A tryptophan on a helix, with two phenylalanines and an isoleucine nearby, marks the hydrophobic center of this site on a ParB/Sulfiredoxin domain-containing protein. Polar and charged side chains lie around it.

Target sequence: MTQGLAPLISSQRFIDESRVAEKAARFDVFIVRVADVMLRGKPYRILIDGHHNLAAARHAGVEPVWRGPTSKWRRIQARTRPAVFEAFLINNLTDSDWYFVDTGEVVVDLLPLASEETP

The binder is a nanobody, numbered sequentially along its chain, and starts as: DVQLQESGGGLVQAGGSLRLSCAASGSISSFLLVGWWRQAPGKEREFVARILDDIGKHLADSVKGRFTISIDSAENTLALQMNRLKPEDTAVYYCFALDSGGYWGQGTQVTVSS

Backbone model:
């Protein structure tokens, strides 16, 4: 297999380290929800929920419990034209940037395409 | 078509609190994403907070620790609790909901005096 795992991305850039440590001390199970997507021809895993849970699992040295999106996400995706759903996701559902979870760096390939909007 | 109506805006002194509500003609929990955006005079509309897929809460860095977003299932409303308000929070606040299309409310004015 020549492809690696798709990068994990989030609309949340920063982690509260004290919150991570608290979760790692309090819990043994860390649920993390992701959706597998294709955006501008590249695969990603979108972190729907559990950004601090993932960090806490790593801090505690345990594997997170990976979950997919809810049935609502799947239903809406299925009845939305693929290009429309992709555009929605590229805009980060929130008009904020996407960030790589592991590095905190902006996902440059998903930034708005501004070249055709110059005055 | 979904109709959204914001309420709870007003004039408040810096350091004060307000709670915004957004009522929908359909069930709030039926949307993939619900959230709040705001627009100050002469500025672009900016993200404030949202709930994705019922569980994924995200707030803009400028409001983290001060604002809380929630769904009130009993009232069928989306809420934004705004604490420790600052003059820079002055804006029209819009409710937004997404399923296969996006829907905006009319907006509610929040004015924070110094």
């Amino acid at each position: 297999m020549t492809q690696g795992l798709a990068p994990l991305i989030s609309s949340q850039r920063f982690i509260d380290e004290s919150r991570v440590a608290e979760k790692a001390a309090r819990f043994d199970v860390f649920i993390v929800r992701v959706a597998d997507v294709m955006l501008r021809g590249k695969p990603y895993r979108i972190l729907i929920d559990g950004h601090h849970n993932l960090a806490a699992a790593r801090h505690a040295g345990v594997e997170p419990v990976w979950r997919g999106p809810t049935s609502k996400w799947r239903r809406i995706q299925a009845r939305t034209r693929p290009a429309v759903f992709e555009a929605f996701l590229i805009n980060n559902l929130t008009d904020s940037d996407w960030y790589f979870v592991d590095t905190g760096e902006v996902v440059v390939d998903l930034l708005p395409l501004a070249s055709e909007e110059t005055p | 078509d979904v109709q959204l109506q914001e309420s709870g805006g007003g004039l408040v002194q810096a350091g004060g609190s307000l709670r915004l509500s957004c009522a929908a003609s359909g069930s709030i929990s039926s949307f993939l994403l619900v959230g709040w955006w705001r627009q100050a005079p002469g500025k672009e509309r900016e993200f404030v907070a949202r709930i994705l897929d019922d569980i994924g809460k995200h707030l803009a860095d400028s409001v983290k620790g001060r604002f809380t977003i929630s769904i009130d299932s009993a009232e069928n409303t989306l809420a934004l609790q705004m604490n420790r308000l600052k003059p820079e929070d002055t804006a029209v606040y819009y409710c937004f909901a997404l399923d296969s299309g996006g829907y905006w409310g009319q907006g509610t004015q929040v004015t924070v005096s110094s």

All structures and binding outcomes here are computer predictions, not measurements. At the start, binder Leu32 in CDR1 rests against target Trp73, Ile76, Phe85 and Phe88, while binder Asp54 in CDR2 forms a salt bridge with target Lys72. Each mutant is compared with the parent sequence, meaning the best design so far, which changes only when a mutant outperforms it.

What does S29Q/L32I/D53G do to the starting design? It brings a predicted loss. In the parent sequence, binder Ser29 makes a backbone hydrogen bond to target Lys72, Leu32 fills the hydrophobic center, and Asp53 hydrogen-bonds to target Thr70 and Trp73. The mutant cannot be placed reliably, but reshaping the leucine and removing the aspartate side chain could both contribute.

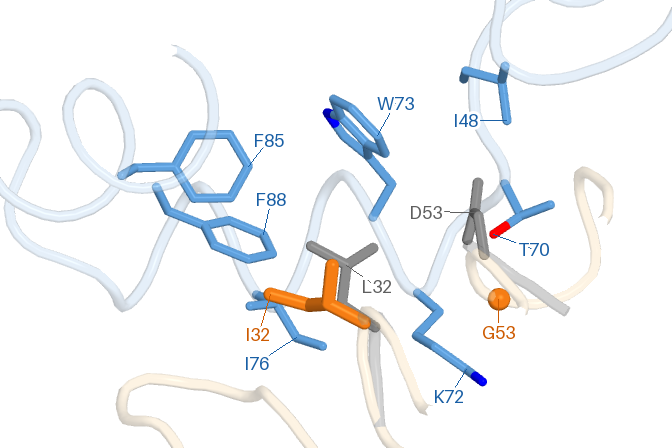
L32I and D53G are overlaid on the parent pose near target Thr70, Trp73 and Phe88, with old side chains gray, new ones orange and target residues blue. In every panel, a dashed line is a polar contact in that particular model; the discussion ignores those that don't recur across predictions.

How does R50F/D53S/L98S fare? It ranks far worse, with no dependable binding geometry. Binder Arg50 in CDR2 originally hydrogen-bonds to target Ser11, which a phenylalanine side chain cannot do. Small serines may also give up the bonds of binder Asp53 and the packing of CDR3 Leu98 against target Phe88.

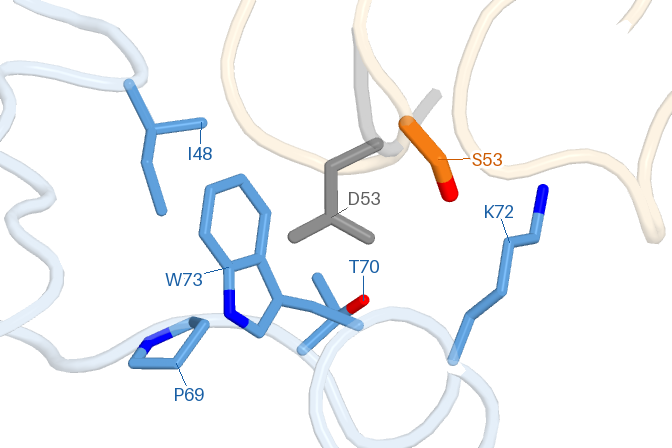
D53S is overlaid on the parent pose beside target Thr70, Lys72 and Trp73.

Is S30R/L52V/D99I expected to help or hurt? It is expected to hurt. Binder Ser30 and Asp99 only graze the target, whereas Leu52 in CDR2 nestles against target Ile48, Trp73 and Leu93. Valine may be too short there, and the new arginine may meet repulsion from target Lys72 and Arg75, although the mutant's placement is uncertain.

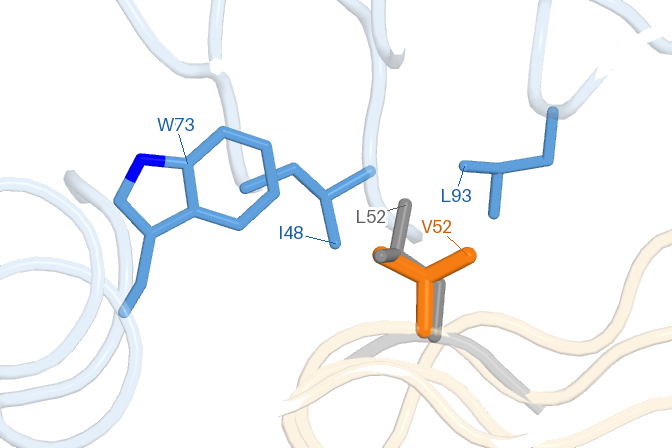
L52V is shown with target Ile48, Trp73 and Leu93.

Where does V34M/S100T rank? It ranks better and becomes the parent sequence. Binder position 34 has no stable target contact before or after. In CDR3, Ser100 only skims the surface, while Thr100 packs against target Arg79. The added methyl group is a plausible cause, though an indirect effect of the methionine cannot be excluded.

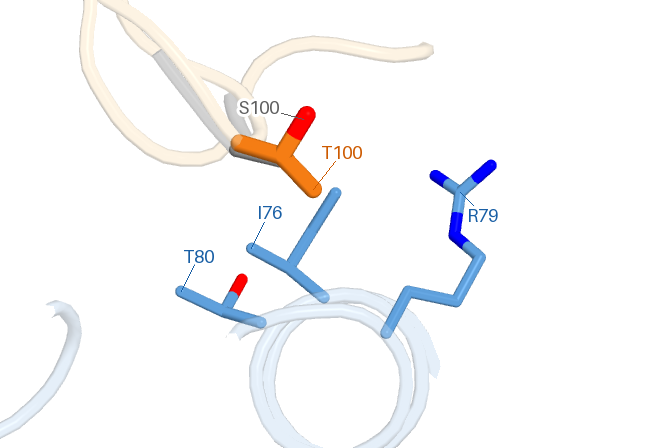
S100T is shown with target Ile76, Arg79 and Thr80.

What follows from I55R/L98F? The predicted gain is large, and both mutations are carried forward. Binder Phe98 covers target Val84, Phe85 and Phe88, where leucine reaches only Phe88, and binder Phe96 now meets target Asn92. In CDR2, Arg55 keeps the contact with target Asp49 but loses Ile48 and puts a positive charge near target Arg33. The broader aromatic packing therefore seems the likelier source of the gain.

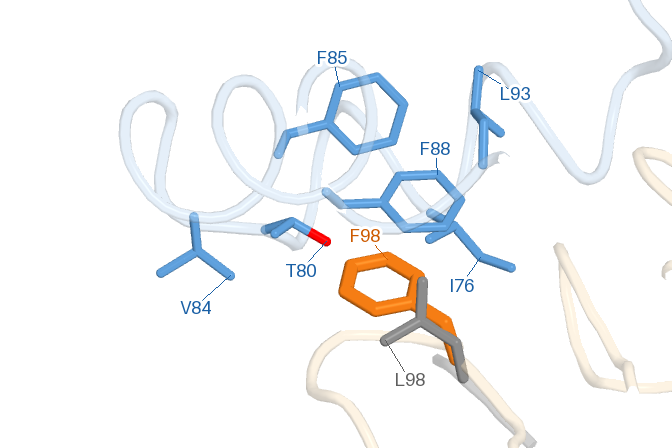
L98F is shown among target Val84, Phe85 and Phe88.

How does L32F/G56L compare with this parent sequence? It underperforms in silico. Binder Phe32 touches the same residues as leucine, and Leu56 settles against target Asp49, which glycine hardly reaches. Meanwhile binder Leu52 loses target Ile48, and binder Asp53 loses its bond to the target Thr70 backbone and its packing on Trp73. A greasy side chain beside a carboxylate, or crowding at the center, may be responsible.

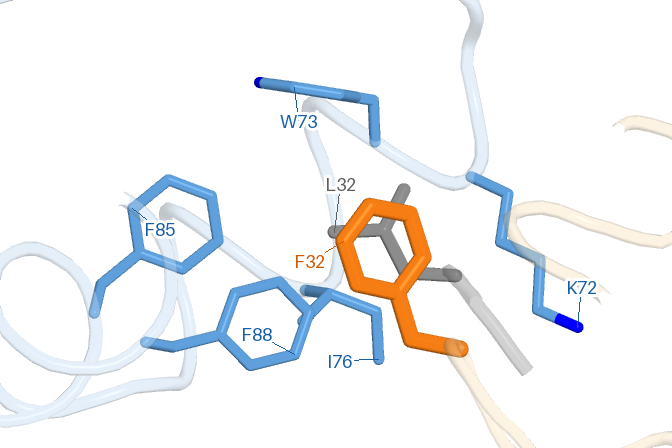
L32F is shown with target Trp73, Ile76, Phe85 and Phe88.

What is predicted for G56S/H58Y? A large loss is predicted, and no trustworthy pose emerges. Binder His58 in CDR2 lies against target Ser11, Gln12 and Thr94, where a longer tyrosine may not fit. Its effect cannot be separated from that of the serine at binder position 56.

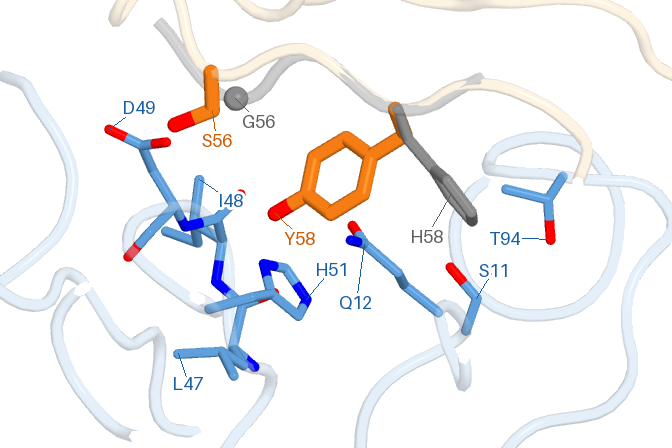
H58Y and G56S are overlaid on the parent pose near target Ser11, Gln12, Asp49 and Thr94.

Which way does R55T/G56N/G101N move the design? It outperforms the parent sequence in silico and replaces it. Binder Asn56 hydrogen-bonds to target Asp49 and the backbone of Ile48. Binder Thr55 has no lasting contact but removes the charge beside target Arg33, and Asn101 merely brushes target Val84. Binder His58 and Asp61 also gain target Asp95 and Phe14, respectively. Better polar matching probably explains the gain. The contacts lost with L32F/G56L disappear here too, so they seem dispensable.

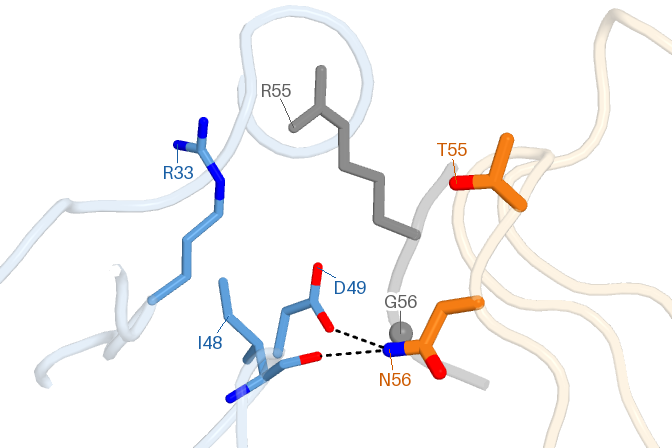
G56N and R55T are shown with target Arg33, Ile48 and Asp49.

How does S29R/F96V/D99H rank? It ranks far worse, and its position on the target is unresolved. Binder Arg29 would bring a positive charge toward target Lys72, and Val96 may be too small to reach target Asn92 as phenylalanine does. The replaced binder Asp99 has only glancing contact with target Ile76 and Thr80.

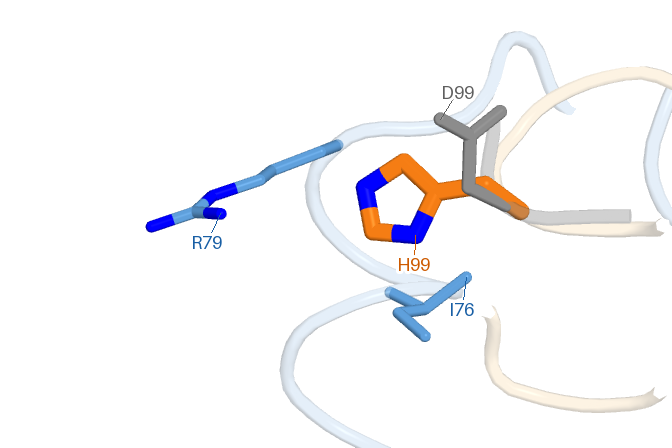
D99H is overlaid on the parent pose near target Ile76 and Arg79.

What happens with L32F/N56K/F96S? The combination is expected to hurt badly. Binder Phe32 loses target Phe85, and Ser96 no longer reaches target Asn92. Binder Lys56 lies against target Asp49 without the hydrogen bonds of asparagine, suggesting that an opposite charge is no substitute for suitable geometry. Binder Trp37, Leu52 and His58 also shed contacts, although Asp54 adds packing on target Lys72.

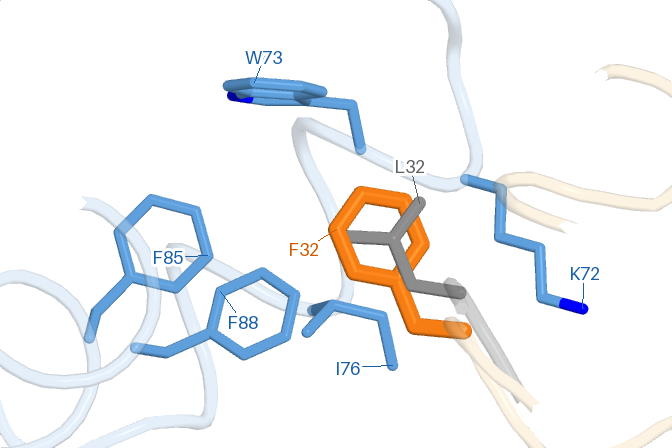
L32F is shown beside target Lys72, Trp73, Phe85 and Phe88.

Does F31W/L32G bring a predicted gain or loss? It brings a large predicted loss. Glycine strips away the side chain with which binder Leu32 spans the hydrophobic center, a likely cause. Binder Phe31 bonds to target Lys72 through the backbone, and without a credible model of the complex, the part played by tryptophan is unknown.

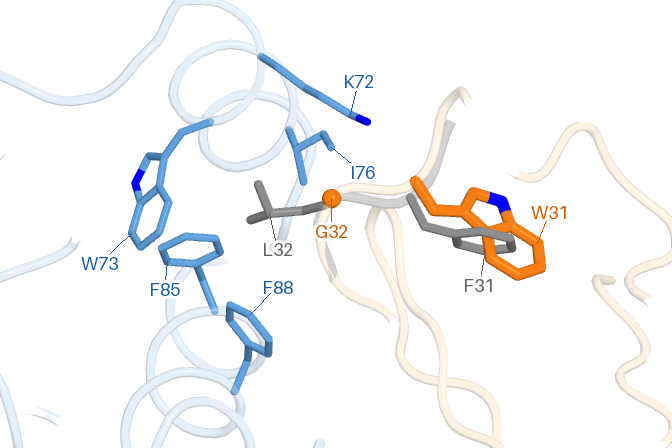
L32G and F31W are overlaid on the parent pose near target Lys72, Trp73 and Phe88.

What is the effect of F31L/N101R? This mutant underperforms by a wide margin in silico. Binder Leu31 keeps the backbone bond to target Lys72, and Arg101, like asparagine, only grazes target Val84. Binder Asn56 loses its hydrogen bond to target Asp49, but contacts at the mutated positions do not explain the drop.

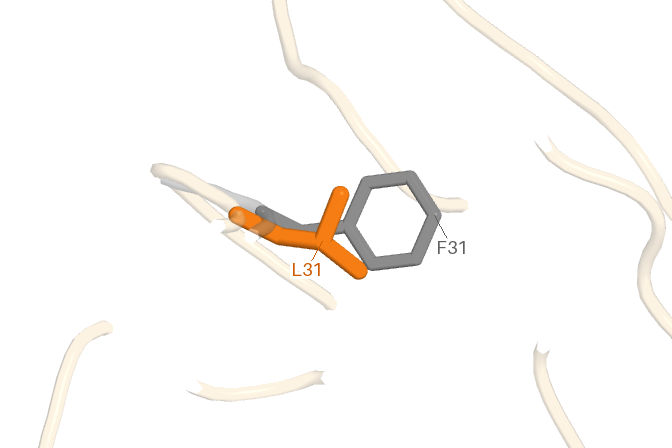
F31L is shown with no target residue near enough to draw.

How does F31I/H58N perform? It ranks far worse and cannot be positioned with confidence. In the parent sequence, binder His58 packs against target Gln12 and Asp95 and hydrogen-bonds to the latter. Asparagine may fail to reproduce that fit, though the loss of the ring at binder position 31 could matter too.

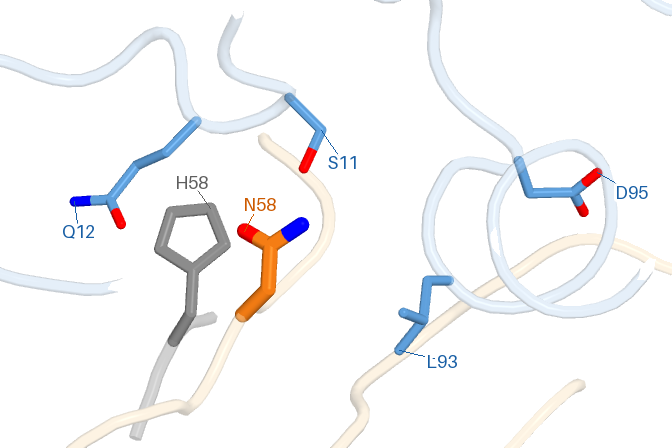
H58N is shown with target Ser11, Gln12, Leu93 and Asp95.

What comes of L33F/D99H? A large predicted loss results. In CDR1, Phe33 keeps target Phe88 but trades the hydrophobic Leu93 for the polar Asn92, and binder His58 stops packing on target Asp95. These shifts apparently outweigh the new packing of binder His99 on target Ile76 and of binder Asn56 on target Asp49.

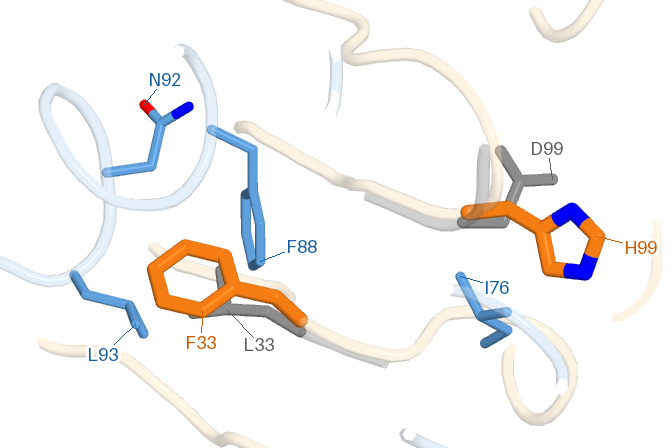
L33F and D99H are shown with target Ile76, Phe88, Asn92 and Leu93.

Where does F31Y/F96L/N101Y stand against the parent sequence? It ranks far worse. Binder Tyr31 retains the backbone bond to target Lys72, Leu96 still meets target Asn92, and Tyr101 has no stable contact. The bond from binder Asn56 to target Asp49 again disappears, which may contribute, but the contacts say little about why the loss is so large.

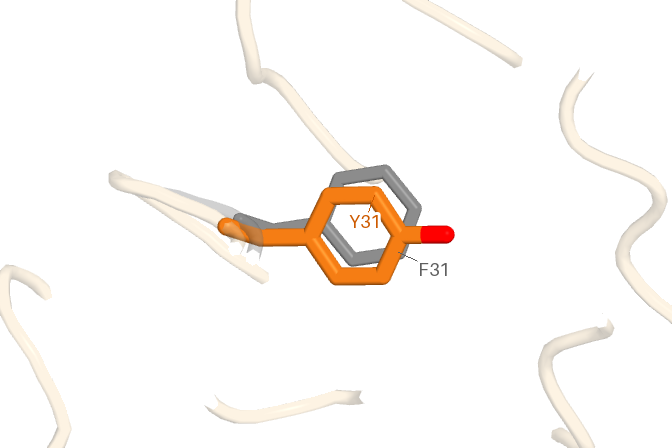
F31Y is shown without target residues, as none lies close enough.

What is expected of R50W/F96R? It is expected to hurt greatly, and the modelled arrangement is unreliable. Binder Arg50 by now only skims target Ser11, Gln12 and Leu93, so little direct contact is at stake. A bulky tryptophan might crowd those loops, while arginine replaces the ring that binder Phe96 sets against target Asn92.

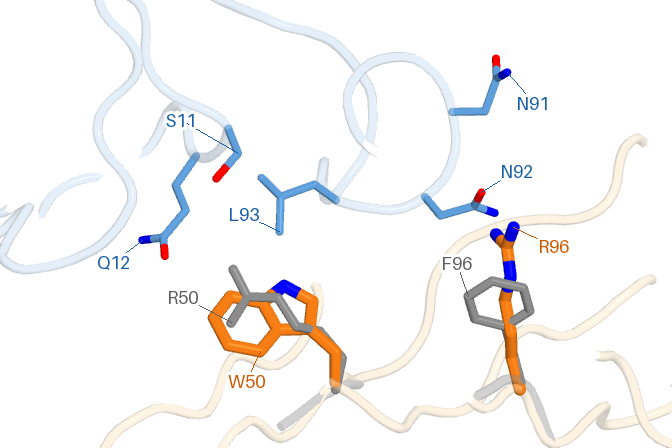
R50W and F96R are overlaid on the parent pose near target Ser11, Gln12, Asn92 and Leu93.

How does F31Y/D53Y turn out? It underperforms in silico. Binder Tyr31 keeps the backbone bond to target Lys72. Binder Tyr53 packs against target Thr70 and Trp73 but lacks the aspartate's hydrogen bond to Thr70, and binder Trp104 picks up target Pro119. The added packing may not repay the lost polar bond.

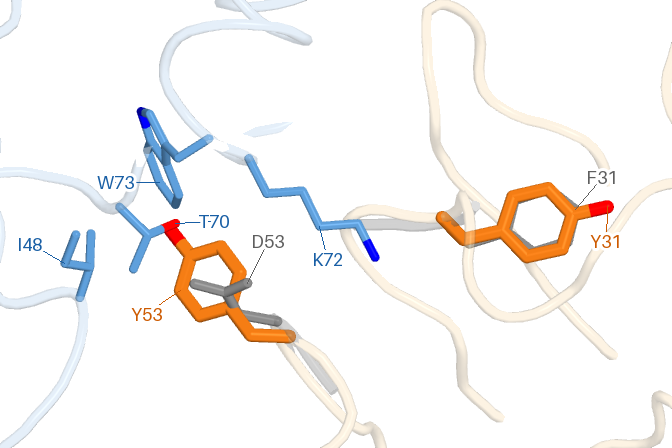
D53Y and F31Y are shown with target Thr70, Lys72 and Trp73.

The best design overall is the R55T/G56N/G101N mutant, which differs from the start by V34M/I55T/G56N/L98F/S100T/G101N. It ranks far better than the start and has a confidently predicted interface.

Final sequence: DVQLQESGGGLVQAGGSLRLSCAASGSISSFLLMGWWRQAPGKEREFVARILDDTNKHLADSVKGRFTISIDSAENTLALQMNRLKPEDTAVYYCFAFDTNGYWGQGTQVTVSS

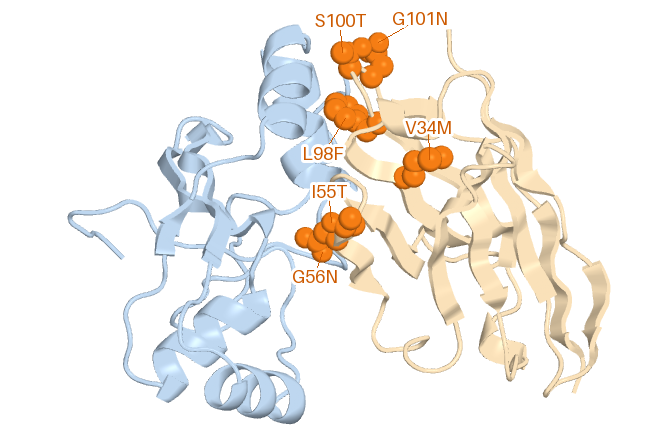
The final complex shows the target in pale blue and the binder in pale orange, with side chains that differ from the start as orange spheres.

Against this target, the predictions favor a binder that covers the hydrophobic surface of target Trp73, Ile76, Val84, Phe85, Phe88 and Leu93, using leucines at binder positions 32, 33 and 52 and phenylalanine at 98. Alongside them, binder Phe96 packs on target Asn92 and binder Thr100 on target Arg79.

Around that center, they favor well-matched polar partners: binder Asp53 for target Thr70, Asp54 for target Lys72, Asn56 for target Asp49 and the Ile48 backbone, and His58 for target Asp95. A small neutral residue at binder position 55 avoids a like charge beside target Arg33.

They disfavor shrinking or enlarging the central leucines and replacing binder Asp53, His58 or Phe96. Every mutant that replaces binder Phe31 also ranks lower, although its backbone contact does not explain why. Because all mutations come in combinations, each preference at a single position remains an inference.